Q: The target is the Tol-pal system-associated acyl-CoA thioesterase from Parasutterella: MTEAYFDLPVRVYYEDTDCARVVYYANYLKFMERARTEWLRALGWSQEELYQRHRIVFVVAEAKVRYIRPAHLDDELIVRARISDCRRASFCFTQEILRAGEKLASGEIRCGVLNADTFRPTAMPEEMSAKFKELLIS

The starting minibinder is: GVYVYTFEVNGFTIVIIIEQSEENEYEYTIDTYVFDEDGNLLASFSMSLEDEDFDPEELAEQTKEVIASIFGLDQ

The predicted pose of the binder on its target:
Amino acid sequence: MTEAYFDLPVRVYYEDTDCARVVYYANYLKFMERARTEWLRALGWSQEELYQRHRIVFVVAEAKVRYIRPAHLDDELIVRARISDCRRASFCFTQEILRAGEKLASGEIRCGVLNADTFRPTAMPEEMSAKFKELLIS
Amino acid sequence: GVYVYTFEVNGFTIVIIIEQSEENEYEYTIDTYVFDEDGNLLASFSMSLEDEDFDPEELAEQTKEVIASIFGLDQ
């Protein structure tokens, strides 16, 4: 069975916090982006290679995020990503931010697949689409 | 209330709309829209949270900084 989740450990640093104590809610978007980027890399697709070889960039087209509880300086978070939809020129993530199993935030993020030169929708490579659909099953 | 903030960053426009819940004054949503130099909508973000220390100007500035960073506009 294909593993449906990717977890990225993130340590909260001073730069992530207000007055060295609490993570500003908007920084959760950055943590979520890192997890998506690292998952694609783990699957074999760096964003630089997609840009250079395939002339493709990914952009967030829509994000809906619920902030439940703040993270604090020096927390160790798990930023989880799951692929929840895959279309020809877009795909969607369901993501969570966890601290020792406690959910701090959740979100649904739709990414568009764009041609890097025209910034118009374009199809992702077939191999990538097939892999995403395999991960979607779980 | 409803609060609207507009930022121009490196030619892009970031519009942030913060709406406080009528049912719970500590609950609010932040809707952010990013437009390119030609006025095309590139992305939207909808965030909800609850915070007793509501400060819409501070929230808008923080949101703008993060969104600009995500799009590489703060260089």

A: Every structure and binding change here is a computational prediction, not a measurement.

Q: The first mutant makes the binder swaps A43R and E58D. Strand residue Ala43 grazes target Val60 and Ala61, and helix residue Glu58 sits near the like-charged target Asp18. Does the pair gain affinity?

A: No, predicted affinity falls, and the starting sequence remains the working design. The mutant has no reliable docked position, so contacts cannot explain why.

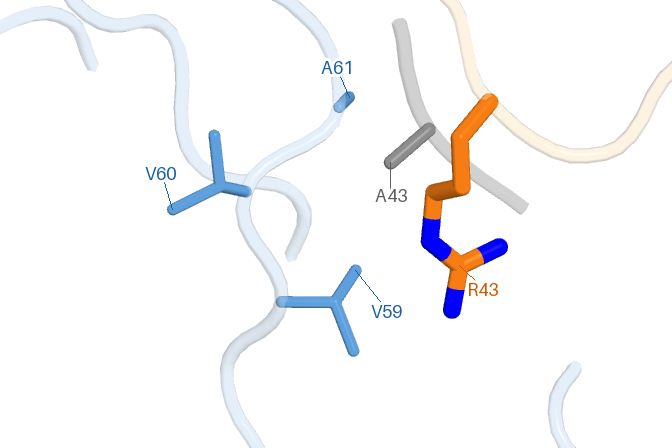
A43R near target Val59, Val60 and Ala61, with the old side chain gray, the new one orange and target residues blue. These views use one predicted model apiece and draw its polar contacts as dashes; the description keeps to bonds found in a majority of the models.

Q: Next, A43S comes with M47E, where the strand methionine rests against target Tyr25 and Leu29. Do they disrupt association?

A: No, modelled association is promoted, making this the working design. Ser43 hydrogen-bonds to the backbone of target Val60, Glu47 lies against target Tyr67 and hydrogen-bonds to it, and binder Phe71 reaches target Val59. Either polar anchor could be helping.

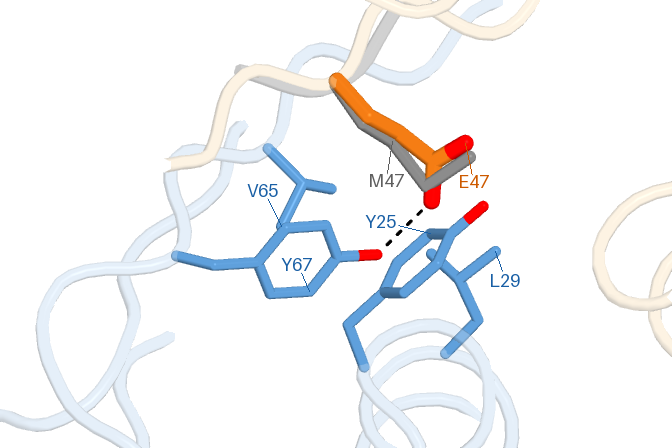
M47E with target Tyr25, Leu29, Val65 and Tyr67.

Q: Binder Leu59, in the helix, now has no steady target contact. Can L59F be regarded as beneficial?

A: Yes, it is predicted to be highly beneficial, and it is kept. Phe59 packs against target Tyr25, which also gains a hydrogen bond from binder loop residue Asp51. The larger ring probably fills space beside that tyrosine.

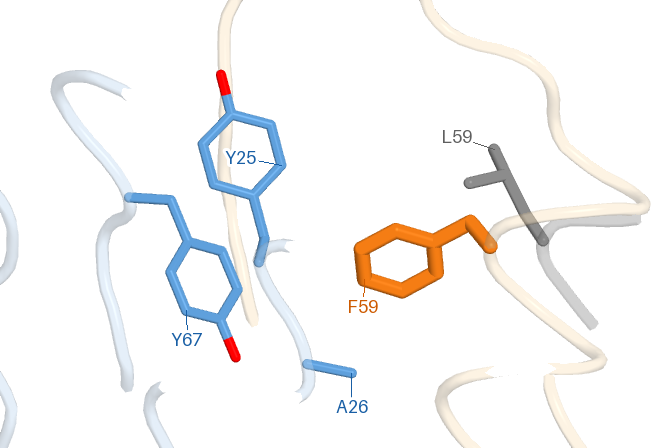
L59F with target Tyr25, Ala26 and Tyr67.

Q: On the binder strand, Phe45 touches target Leu29, Val60 and Ala63, and Leu49 touches target Tyr25 and Tyr67. Does F45L with L49A improve binding?

A: No, the prediction is a regression. Leu45 loses target Val60, and although Ala49 meets both tyrosines, binder Asp51 loses its hydrogen bond and binder Val66 leaves target Asn27. Alanine may be too small to support the tyrosines.

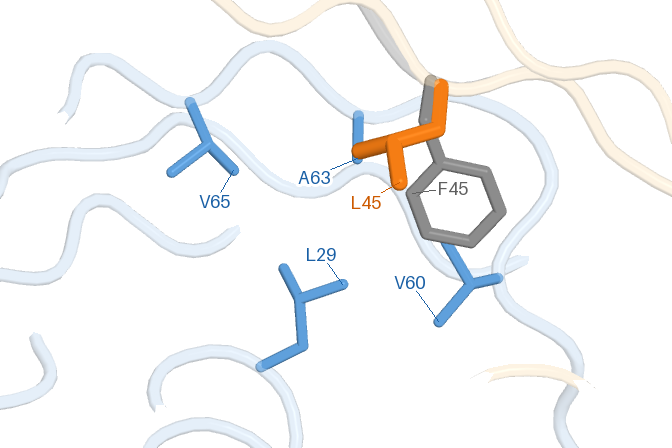
F45L with target Leu29, Val60, Ala63 and Val65.

Q: F45Y, E47R and D51N alter that same phenylalanine and the binder's hydrogen-bond partners for target Tyr67 and Tyr25. Is affinity gained?

A: No, computed affinity drops sharply, and no trustworthy binding arrangement emerges. An added hydroxyl among nonpolar residues or the altered charges could be responsible.

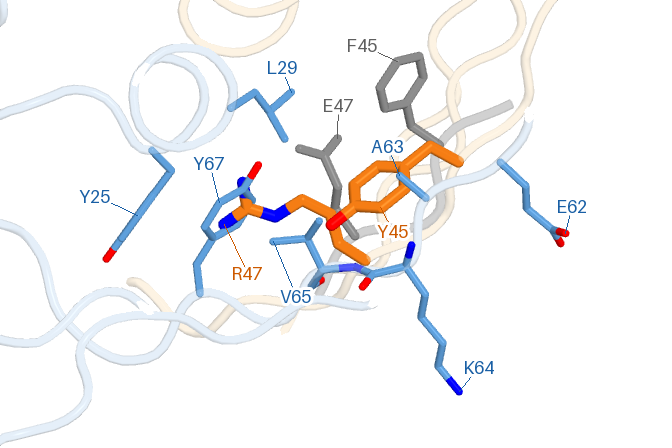
F45Y and E47R laid onto the earlier design's pose, with target Tyr25, Leu29, Glu62 to Val65 and Tyr67.

Q: Binder Glu47 bonds to target Tyr67, while helix residue Val66 contacts target Ala26, Asn27, Leu29 and Lys30. Do E47Q and V66I disrupt association?

A: Yes, severely, in the model. Gln47 preserves the tyrosine contacts, but Ile66 retains only target Ala26 and Lys30. Its extra bulk may crowd the target helix, though the swaps cannot be separated.

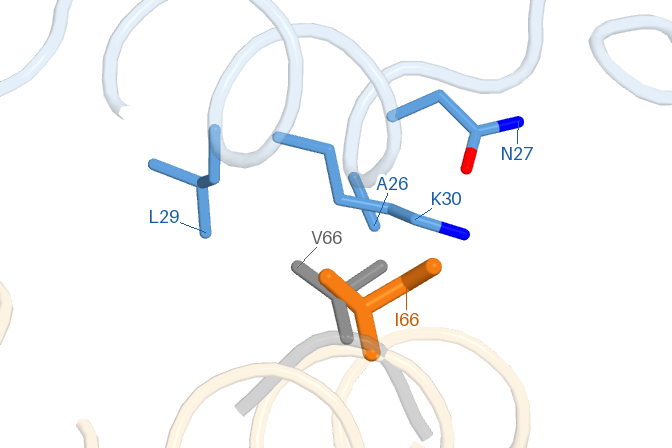
V66I with target Ala26, Asn27, Leu29 and Lys30.

Q: Binder Ser44 pairs its backbone with target Ala61 and Ala63, Glu47 holds target Tyr67, and Glu58 faces target Asp18. Are S44L, E47L and E58R beneficial?

A: No, they are predicted to be detrimental. The backbone pairing survives and Arg58 forms a salt bridge with target Asp18, but Leu47 cannot hydrogen-bond to the tyrosine. The new bridge apparently fails to offset the other changes.

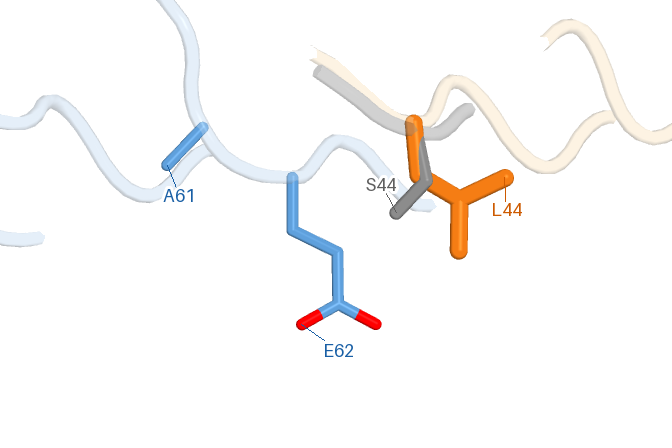
S44L with target Ala61 and Glu62.

Q: Gln62 on the binder helix leans on target Tyr24. Is Q62V an improvement?

A: No, modelled binding regresses. Val62 still touches that tyrosine, and binder Phe59 adds packing and a backbone hydrogen bond to it. The contacts don't explain the loss, though a β-branched residue may suit the helix poorly.

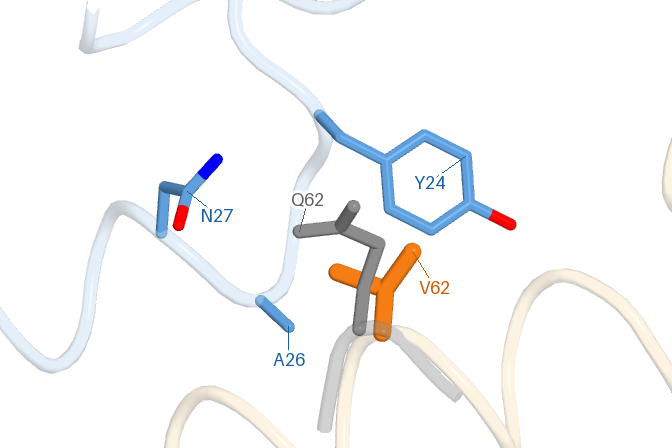
Q62V with target Tyr24, Ala26 and Asn27.

Q: E47L, S48L and E58L replace the glutamates by target Tyr67 and Asp18, plus a serine whose backbone pairs with target Val65 and Tyr67. Do they raise affinity?

A: No, expected affinity is lower. Leu47 packs on target Val65 and Tyr67, Leu48 adds target Arg66, and Leu58 makes no lasting contact. Side-chain hydrogen bonds from binder positions 47 and 51 disappear, perhaps outweighing the added packing.

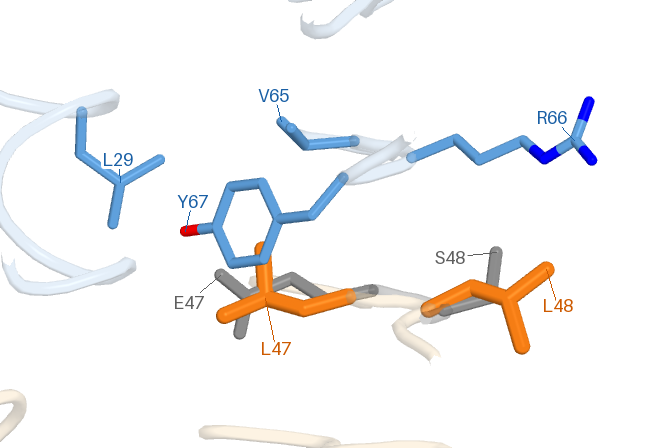
E47L and S48L with target Leu29, Val65, Arg66 and Tyr67.

Q: Binder Ser44 and Ser46 pair with the target strand at Ala61, Ala63 and Val65, and binder Val66 meets the target helix. Do S44K, S46E and V66A disrupt association?

A: No, association is predicted to strengthen, and this becomes the working design. The pairing holds, Glu46 lies along target Lys64 despite the nearby target Glu62, and Ala66 touches only target Ala26 and Lys30. A complementary charge or a closer helix fit might account for it.

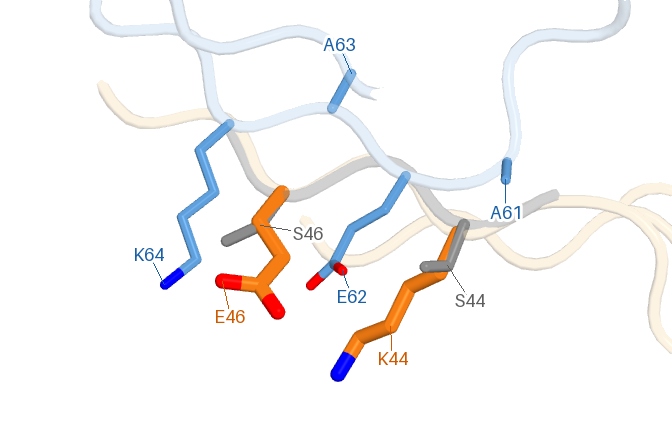
S46E and S44K with target Ala61, Glu62, Ala63 and Lys64.

Q: In the binder helix, Thr63 brushes target Ala26 and Ser69 brushes target Lys30. Are T63S and S69P beneficial?

A: No, they are computed to be detrimental. Ser63 stays marginal and Pro69 has no steady contact, although binder Asp51 gains packing on target Tyr25. Proline lacks a backbone NH and probably disturbs the helix.

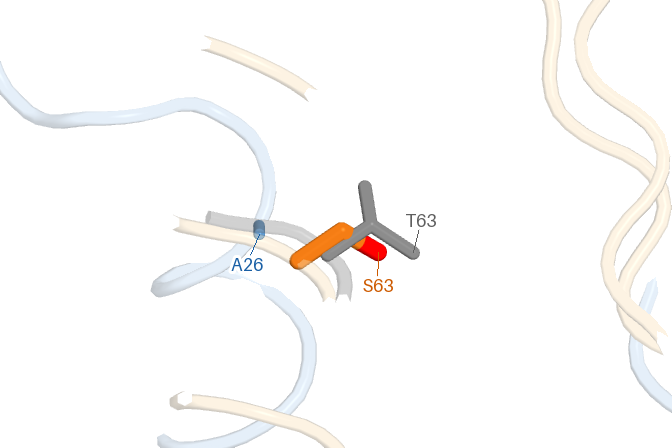
T63S with target Ala26.

Q: Binder Ser48 pairs with target Val65 and Tyr67 through its backbone. Does S48E improve binding?

A: No, predicted binding is about the same, so serine stays. Glu48 keeps the pairing and rests on target Arg66 without a salt bridge, suggesting the backbone matters most here.

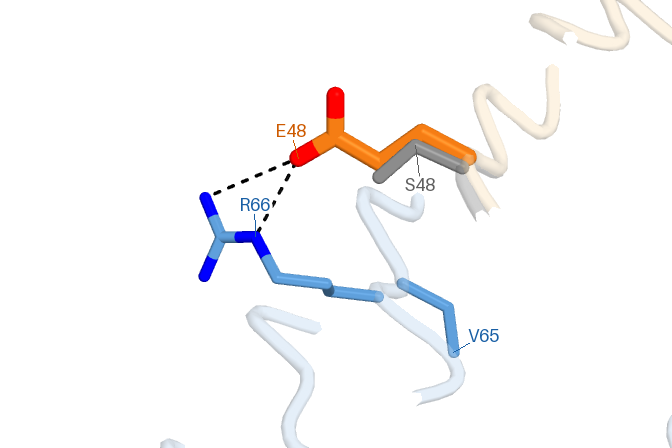
S48E with target Val65 and Arg66.

Q: E46M, E47D and E58N replace binder glutamates lying against target Lys64, Tyr67 and Tyr24, respectively. Is affinity gained?

A: No, modelled affinity declines. Asp47 hydrogen-bonds to target Tyr67 and the Val65 backbone, and Asn58 to target Asp18. However, Met46 shifts from target Lys64 to Glu62 and loses its backbone bond to Val65, so frayed strand pairing may be the cost.

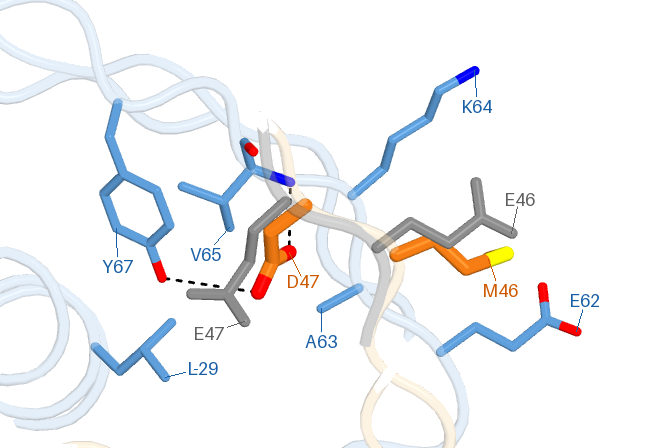
E46M and E47D with target Leu29, Glu62 to Val65 and Tyr67.

Q: Binder Leu42 skims target Val60 and Ala61, and Ala66 sits against target Ala26 and Lys30. Do L42E and A66Q disrupt association?

A: Yes, the predicted disruption is large. Glu42 only grazes a nonpolar patch, while Gln66 trades target Lys30 for a hydrogen bond to target Asn27. Both a poorly placed charge and crowding between helices are plausible.

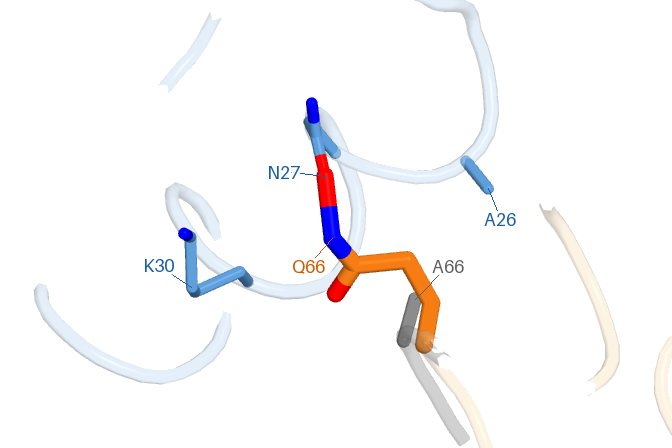
A66Q with target Ala26, Asn27 and Lys30.

Q: Are E46Y and E47F, replacing the glutamates on target Lys64 and Tyr67, beneficial?

A: No, they are essentially inconsequential in the model and are not kept. Tyr46 preserves the pairing and lysine contact, Phe47 packs on target Leu29, Val65 and Tyr67, and binder Glu58 leaves target Tyr24. Broader packing may compensate for the lost hydrogen bond at position 47.

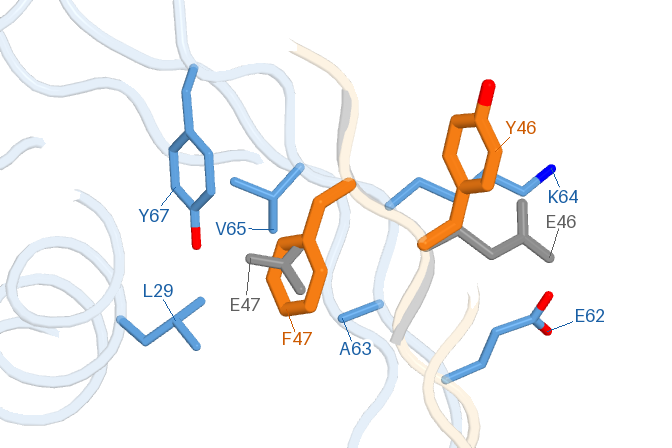
E46Y and E47F with target Leu29, Glu62 to Val65 and Tyr67.

Q: Binder loop residue Glu37 has no steady contact, while Phe45 touches target Leu29, Val60 and Ala63. Does E37P with F45V improve binding?

A: Yes, a computed improvement, giving a new working design. Pro37 also makes no steady contact, Val45 keeps only target Ala63, and binder Phe71 now reaches target Val60. Valine suits strands and proline may stiffen the loop, but neither earns separate credit.

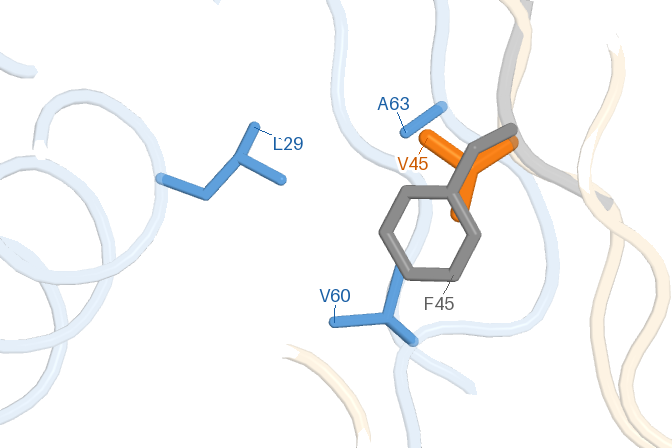
F45V with target Leu29, Val60 and Ala63.

Q: S48E, E61R and Q62L change the binder's strand-pairing serine, a helix glutamate without steady contacts, and the glutamine on target Tyr24. Do they raise affinity?

A: No, predicted affinity falls steeply. Glu48 adds target Arg66, Arg61 finds no partner, and Leu62 still touches target Tyr24. Binder Asp51 loses its hydrogen bond to target Tyr25, which may contribute.

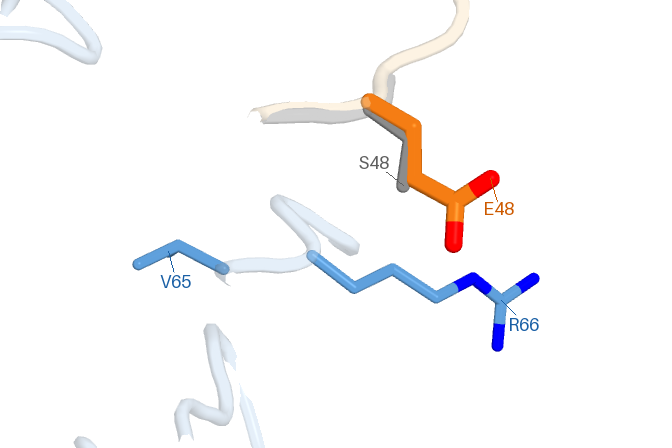
S48E, from the triple mutant, with target Val65 and Arg66.

Q: Do S48E and Q62L, at the same strand and Tyr24 contacts, disrupt association without E61R?

A: Yes, modelled association is badly disrupted. The new side chains make the same contacts, binder Asp51 again loses its bond, and binder Glu58 leaves target Tyr24. Since S48E alone is neutral in an earlier design, Q62L is the likelier cause.

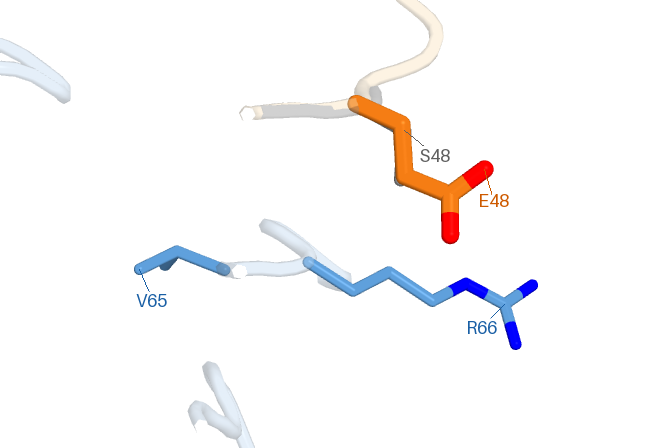
S48E, from the double mutant, with target Val65 and Arg66.

Q: Binder Leu49 lies against target Tyr25 and Tyr67. Is L49V beneficial?

A: No, it is predicted to be detrimental. Val49 touches both and binder Phe59 gains target Tyr67, but binder Asp51 loses its hydrogen bond. The shorter side chain may let this aromatic cluster shift.

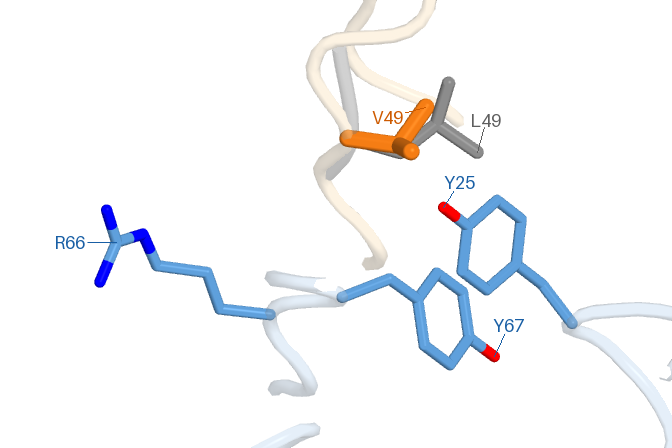
L49V with target Tyr25, Arg66 and Tyr67.

Q: Which design is best overall?

A: The working design carrying E37P, A43S, S44K, F45V, S46E, M47E, L59F and V66A has a confidently modelled interface and is predicted to bind far better than the start: GVYVYTFEVNGFTIVIIIEQSEENEYEYTIDTYVFDPDGNLLSKVEESLEDEDFDPEEFAEQTKEAIASIFGLDQ

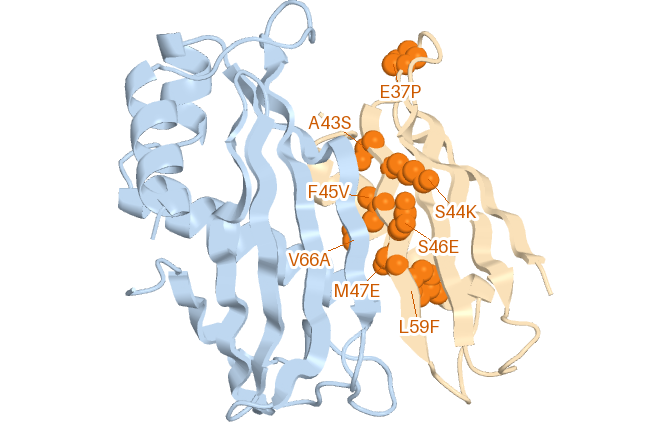
The final complex, with the target pale blue, the binder pale orange and side chains that differ from the start as orange spheres.

Q: What does this target want from a binder?

A: The predictions favor a strand whose positions 44, 46 and 48 pair by backbone with target Ala61 to Tyr67, tolerating some side-chain variety. The best design has a small hydrogen-bonding serine at 43, valine at 45, and glutamate at 47 for target Tyr67, where phenylalanine also seems tolerable.

Around target Tyr25, they favor an aromatic ring at binder position 59, the clearest single gain, with leucine at 49 and a hydrogen-bonding aspartate at 51. Every mutant seen to lose that bond fares worse. The binder helix appears to prefer glutamine at 62 against target Tyr24 and a small residue at 66, with Glu65 bridging to target Lys30 and nonpolar Ile70 and Phe71 covering target Leu29 and Val60.

The predictions discourage shortening binder Leu49 or making 62 aliphatic and, less certainly because those swaps come in groups, bulk at 66, charge at 42 or 43, and proline in the helix.